The site on this bacterial colicin E3-like ribonuclease domain-containing protein posed a mixed chemical problem. Its loops were rich in lysine and arginine, whose charges are costly to remove from water, while its strands also presented hydrophobic side chains. Variants of an antibody Fv were ranked against this surface, each made from and compared with the current lead. All structures and effects came from computation, and none was measured experimentally.

Target sequence: MRVTRLPVPNPSYLDSAEYLGFVHGAKRWRSQCGQRLYTWDSYHGEIEVFNKRGRHVGVLDALSGNMIKEAVKGRKIDV

Starting Fv: VH: QITLKESGPTLVKPTQTLTLTCTVSGFSLTDDDVHWIRQPPGKALEWLGVIEDSGDKDYNAAFMSRLTITKDNSKNQVVLTMNNMDPVDTATYYCAREADTGYYLDYWGQGTLVTVSS VL: DIQMTQSPSSLSASVGDRVTITCKASQDILNFVAWYQQKPGKAPKLLIYDATNLQTGVPDRFSGSGYGTDFTFTISSLQPEDIATYFCQQYFDYPYTFGQGTKLEIK

Numbering ran sequentially along each chain and followed no antibody convention. Binder residues are marked heavy or light, and all others belong to the target.

The mutant with G to S at heavy position 102 looked like a far worse binder than the starting design in the prediction. This CDR-H3 glycine had made a backbone hydrogen bond to target K73, and with serine the complex could not be placed reliably. Since serine has the same backbone groups, that contact alone did not explain the loss.

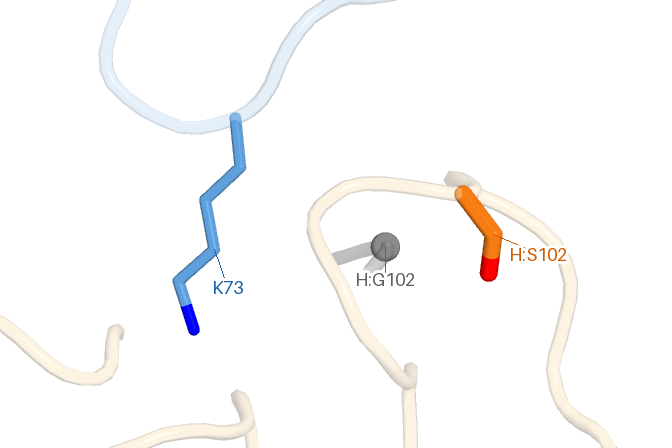
G to S at heavy position 102 is shown beside target K73, with the old residue gray, the new one orange and the target blue. These views use one predicted model apiece and draw its polar contacts as dashes; the text counts only contacts that most of the models share.

The computed verdict on D to V at light position 93 was reduced binding. This CDR-L3 aspartate had rested against target N51, hydrogen-bonded to it and formed a salt bridge with R53. The mutant gave no dependable structure, but valine can supply neither the polar bond nor the charge, which probably accounted for the decline.

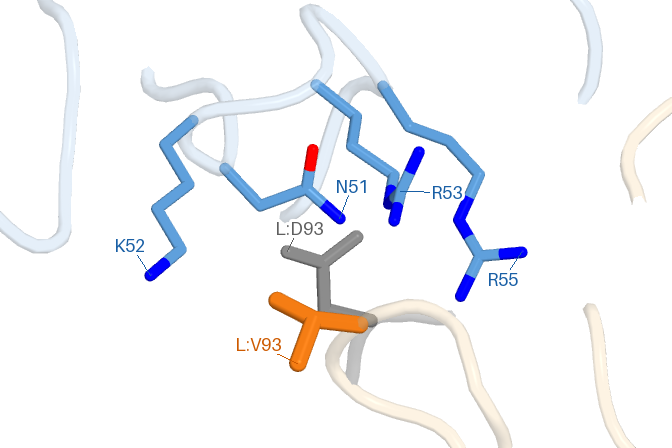
D to V at light position 93 is overlaid on the earlier pose, with target N51, K52, R53 and R55.

The mutant combining G to E at heavy position 102 with Y to Q at light position 94 was predicted to bind far worse. Light Y94, in CDR-L3, had lain against target R53 and bonded to it through the backbone, while the glycine had engaged K73. The new arrangement was uncertain, and the loss could not be assigned to either edit.

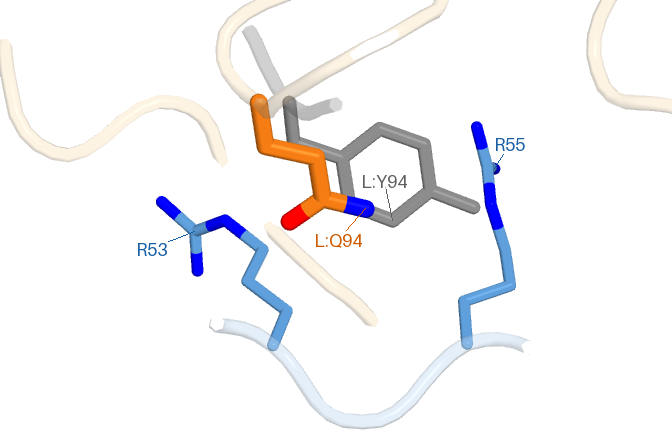
Y to Q at light position 94 is overlaid on the earlier pose, with target R53 and R55.

The mutant with L to F at light position 30 looked like a better binder in the model and became the current lead. In CDR-L1, phenylalanine touched target R36, V57 and M67, just as leucine had. With the partners unchanged, the gain plausibly came from a closer fit of the flat ring to this largely nonpolar patch.

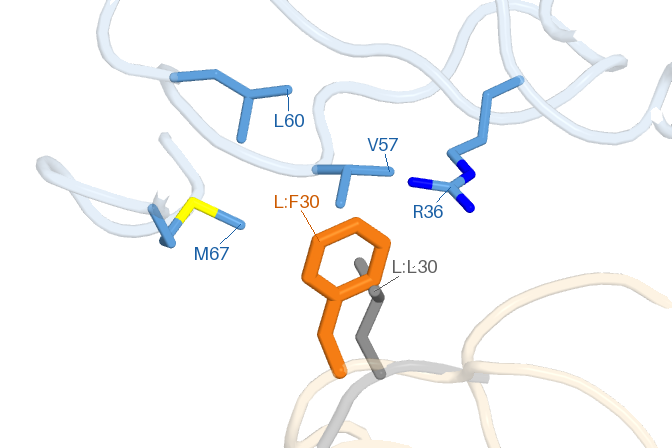
L to F at light position 30 is shown with target R36, V57, L60 and M67.

For Y to S at heavy position 103, the predicted verdict was sharply reduced binding. The CDR-H3 tyrosine had pressed against target R55, A71 and K73 and hydrogen-bonded to the backbone of H56. No reliable complex emerged. Serine retains a hydroxyl, but probably lacked the reach and surface to replace the ring.

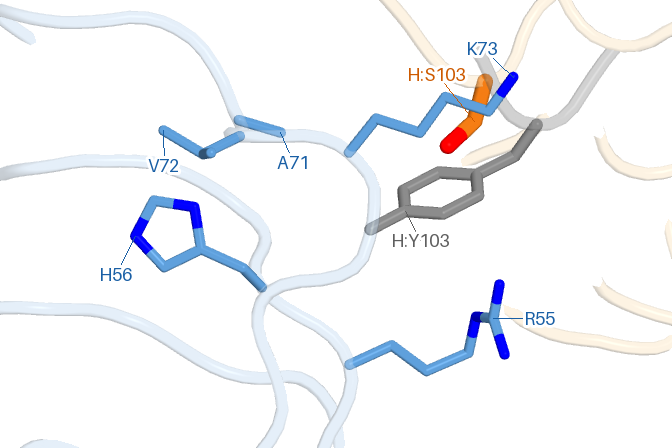
Y to S at heavy position 103 is shown with target R55, H56, A71, V72 and K73.

The mutant with F to D at light position 92 was expected to bind the target worse. Aspartate kept this CDR-L3 position's backbone hydrogen bond to target N51 and added a salt bridge with R36, which also gained a bond to the light D28 backbone. However, the ring's packing against N51 and V57 disappeared, as did hydrogen bonds from light D93 to N51 and from the light Y94 backbone to R53. The new charge pair apparently could not compensate for a less well seated loop.

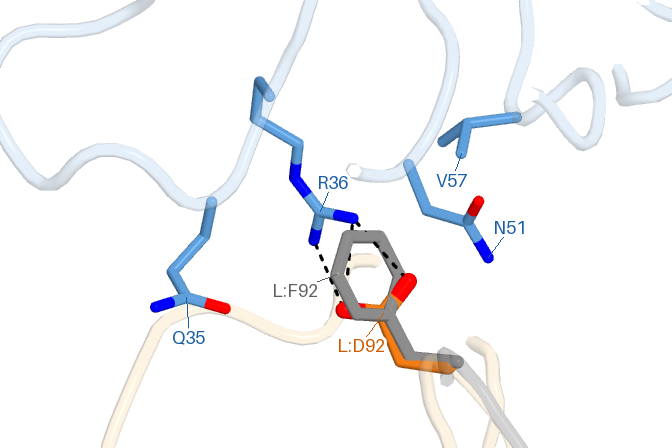
F to D at light position 92 is shown with target Q35, R36, N51 and V57.

With D to Y at heavy position 58 and Y to L at heavy position 103, the modelled Fv looked like a far worse binder than the current lead. The edits removed a CDR-H2 carboxylate that had paired with target R53 and the hydroxyl that had reached H56. Either loss could have mattered, and the bound geometry was unresolved.

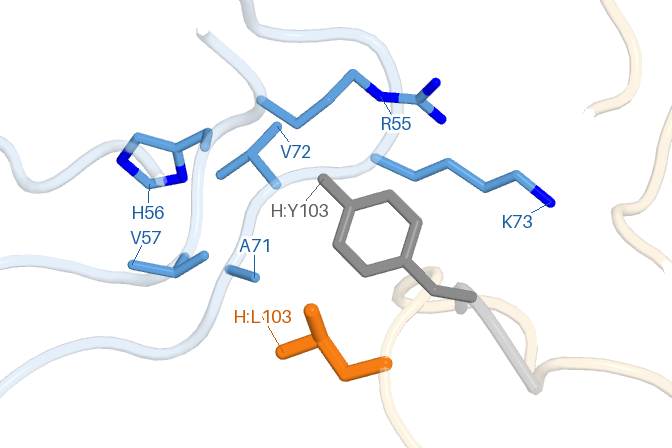
Y to L at heavy position 103 is shown with target R55, H56, V57, A71, V72 and K73.

The computed verdict on D to Q at heavy position 58 together with G to W at heavy position 102 was greatly reduced binding. Neutral glutamine could not preserve the salt bridge to target R53, and tryptophan added bulk near K73. Without a trustworthy structure or separate mutants, neither could be singled out.

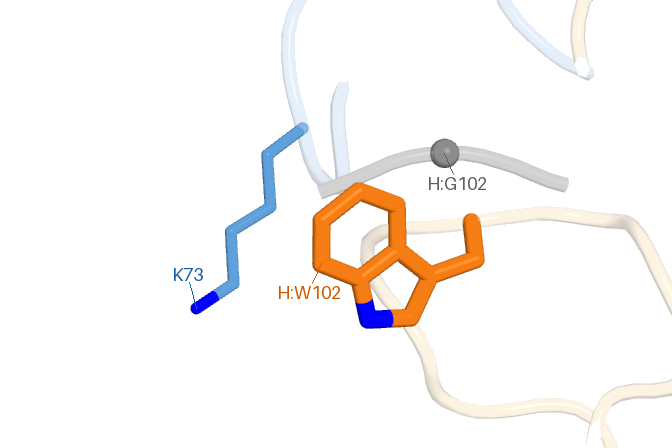
G to W at heavy position 102 is shown beside target K73.

The mutant with F to L at light position 32 was predicted to bind far better and became the current lead, retaining light F30. Leucine touched target V57 as phenylalanine had, but its CDR-L1 neighbour, light F30, now also reached V49, G58 and L60. The smaller side chain may have let that ring settle further onto the target's strands.

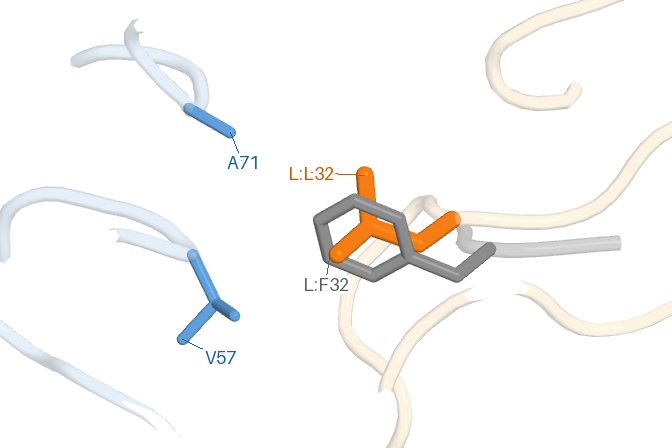
F to L at light position 32 is shown with target V57 and A71.

The mutant with E to W at heavy position 98 looked like a much worse binder in the prediction. The CDR-H3 glutamate had lain along target K73 and paired with its charge, whereas tryptophan found no lasting contact. Heavy A99 lost its backbone bond to K73, heavy Y103 left R55, and light F30 left V57. New salt bridges, from heavy D33 and heavy D53 to K73 and from heavy E52 to R55, did not make up the difference, suggesting that the placement of the acid mattered.

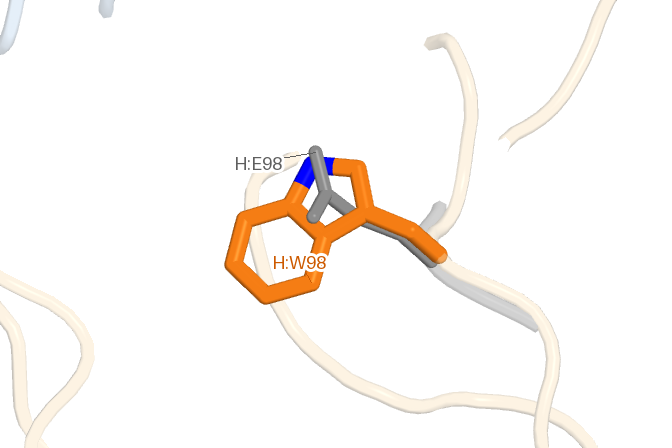
E to W at heavy position 98 is shown with the previous binder overlaid on the new pose and no target residue near enough to draw.

For D to W at heavy position 33, the modelled verdict was reduced binding. The CDR-H1 aspartate had only grazed target K73, and tryptophan gained packing against R55. Meanwhile, heavy D58 lost its salt bridge to R53, light F30 its contact with G58, and light N31 its hydrogen bond to E70. Accommodating the indole seemed to disturb both chains.

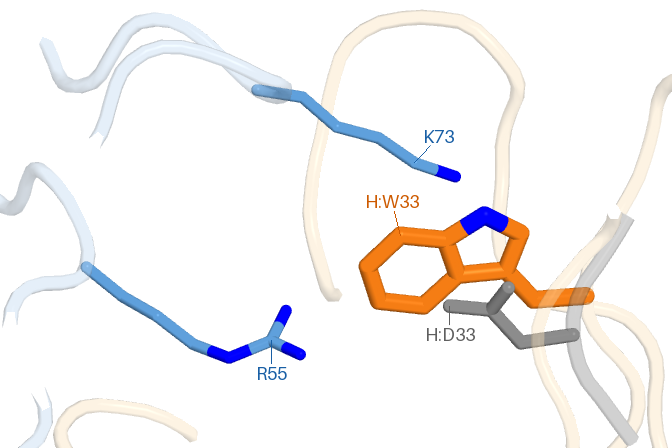
D to W at heavy position 33 is shown with target R55 and K73.

The mutant with D to S at light position 93 was computed to bind far worse. In the current lead, the aspartate paired with target K52 and R53 and hydrogen-bonded to N51, but serine merely rested against N51. Heavy E98 gained a salt bridge to R55, while light F30, light N31 and light Y94 lost contacts with G58, E70 and R55, respectively. A small polar group appeared to be no substitute for the charge.

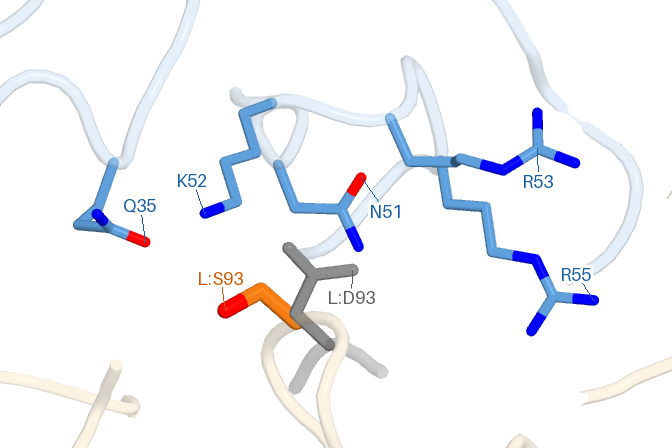
D to S at light position 93 is shown with target Q35, N51, K52, R53 and R55.

The mutant with D to T at heavy position 100 and G to R at heavy position 102 looked, by prediction, like neither a better nor a worse binder, and was not carried forward. Threonine, like aspartate, only brushed target K73. Arginine exchanged the backbone bond to K73 for a salt bridge with E70, which lost its bond to light N31. Heavy D33 also paired with K73, and heavy Y103 reached A71. Gains and losses may have cancelled, and glycine was not indispensable in this setting.

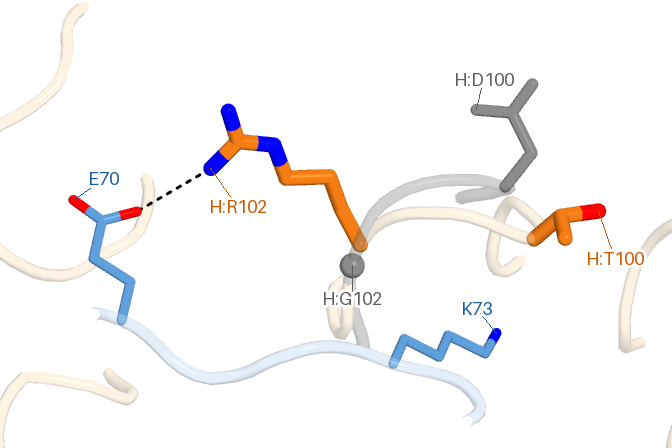
G to R at heavy position 102 and D to T at heavy position 100 are shown with target E70 and K73.

The predicted verdict on F to W at light position 30 was severely reduced binding. Phenylalanine had nestled among target R36, V49, V57, G58, L60 and M67, and the mutant could not be positioned with confidence. The patch that favored phenylalanine over leucine was probably a poor fit for the larger indole.

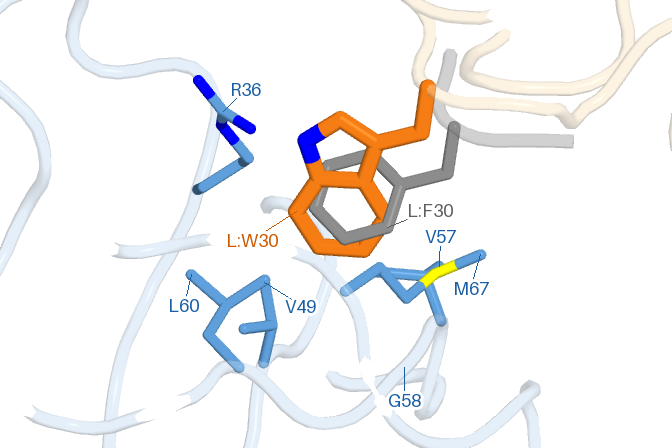
F to W at light position 30 is shown with target R36, V49, V57, G58, L60 and M67.

The mutant with Y to S at light position 94 was expected to bind far worse. Serine hydrogen-bonded to target R53 but gave up the ring's packing against R53 and R55. Light F30 also withdrew from V57 and G58, and light N31 from E70. Polar links formed from heavy E52 to R55, heavy D56 to K76 and light Y67 to the M67 backbone, yet these apparently counted for less than an aromatic face against the arginines.

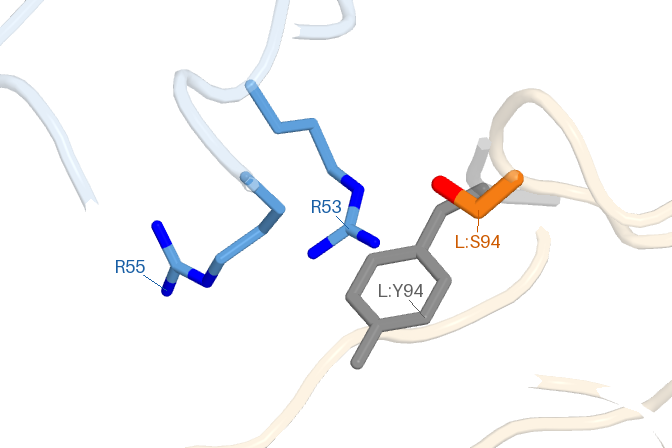
Y to S at light position 94 is shown with target R53 and R55.

With D to Y at light position 93, the modelled mutant looked like a far worse binder. Tyrosine covered target N51, K52 and R53 without the former hydrogen bond or salt bridges. Target R55 gained heavy E98 as a partner but lost light Y94 and light Y96. Together with valine and serine, this pointed to a need for negative charge here.

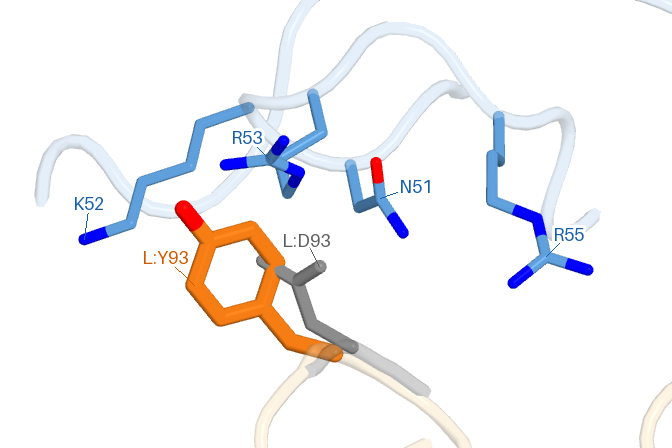
D to Y at light position 93 is shown with target N51, K52, R53 and R55.

The computed verdict on V to L at light position 33 with N to K at light position 53 was improved binding, and both edits were kept. In CDR-L2, lysine formed a salt bridge with target E70 where asparagine had made no stable contact. The CDR-L1 residue at light position 33 had no persistent target partner before or after, and light F30 lost contact with V57 and G58. The new charge pair was a plausible contributor, but the edits were not tested apart.

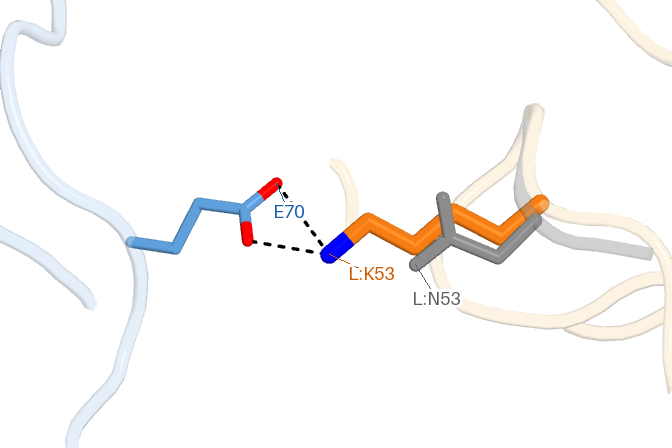
N to K at light position 53 is shown with target E70.

This mutant was the best design overall, with a confidently modelled interface and far better predicted binding than the start. It carried L to F at position 30, F to L at position 32, V to L at position 33 and N to K at position 53, all in the light chain.

Final Fv: VH: QITLKESGPTLVKPTQTLTLTCTVSGFSLTDDDVHWIRQPPGKALEWLGVIEDSGDKDYNAAFMSRLTITKDNSKNQVVLTMNNMDPVDTATYYCAREADTGYYLDYWGQGTLVTVSS VL: DIQMTQSPSSLSASVGDRVTITCKASQDIFNLLAWYQQKPGKAPKLLIYDATKLQTGVPDRFSGSGYGTDFTFTISSLQPEDIATYFCQQYFDYPYTFGQGTKLEIK

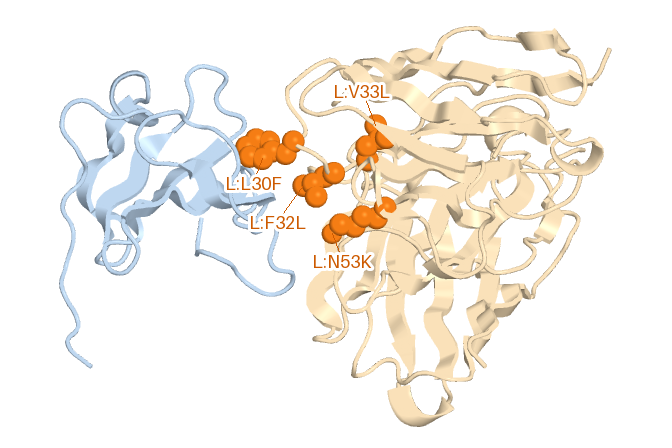
The final complex is shown with the target pale blue, the binder pale orange and the side chains that differ from the start as orange spheres.

Overall, the predictions favored well-placed acids and aromatic rings against the target's basic loops: light D93 at K52 and R53, heavy E98 at K73, light Y94 at R53 and R55, and heavy Y103 at H56 and K73. Heavy E52 and heavy D58 added charge pairs with K76 and R53, though their individual worth was not established. Over the hydrophobic strands, the preference was for phenylalanine at light positions 30 and 92, with the smaller leucine at light position 32. A lysine at light position 53, facing target E70, was favored in company with light L33.

The predictions argued against removing the charge at light position 93, replacing the rings at light positions 92 and 94 or heavy position 103 with small polar groups, and placing tryptophan at light position 30 or heavy positions 33 and 98. Glycine remained the safest choice at heavy position 102, where only arginine, accompanied by heavy T100, matched it among the replacements tried.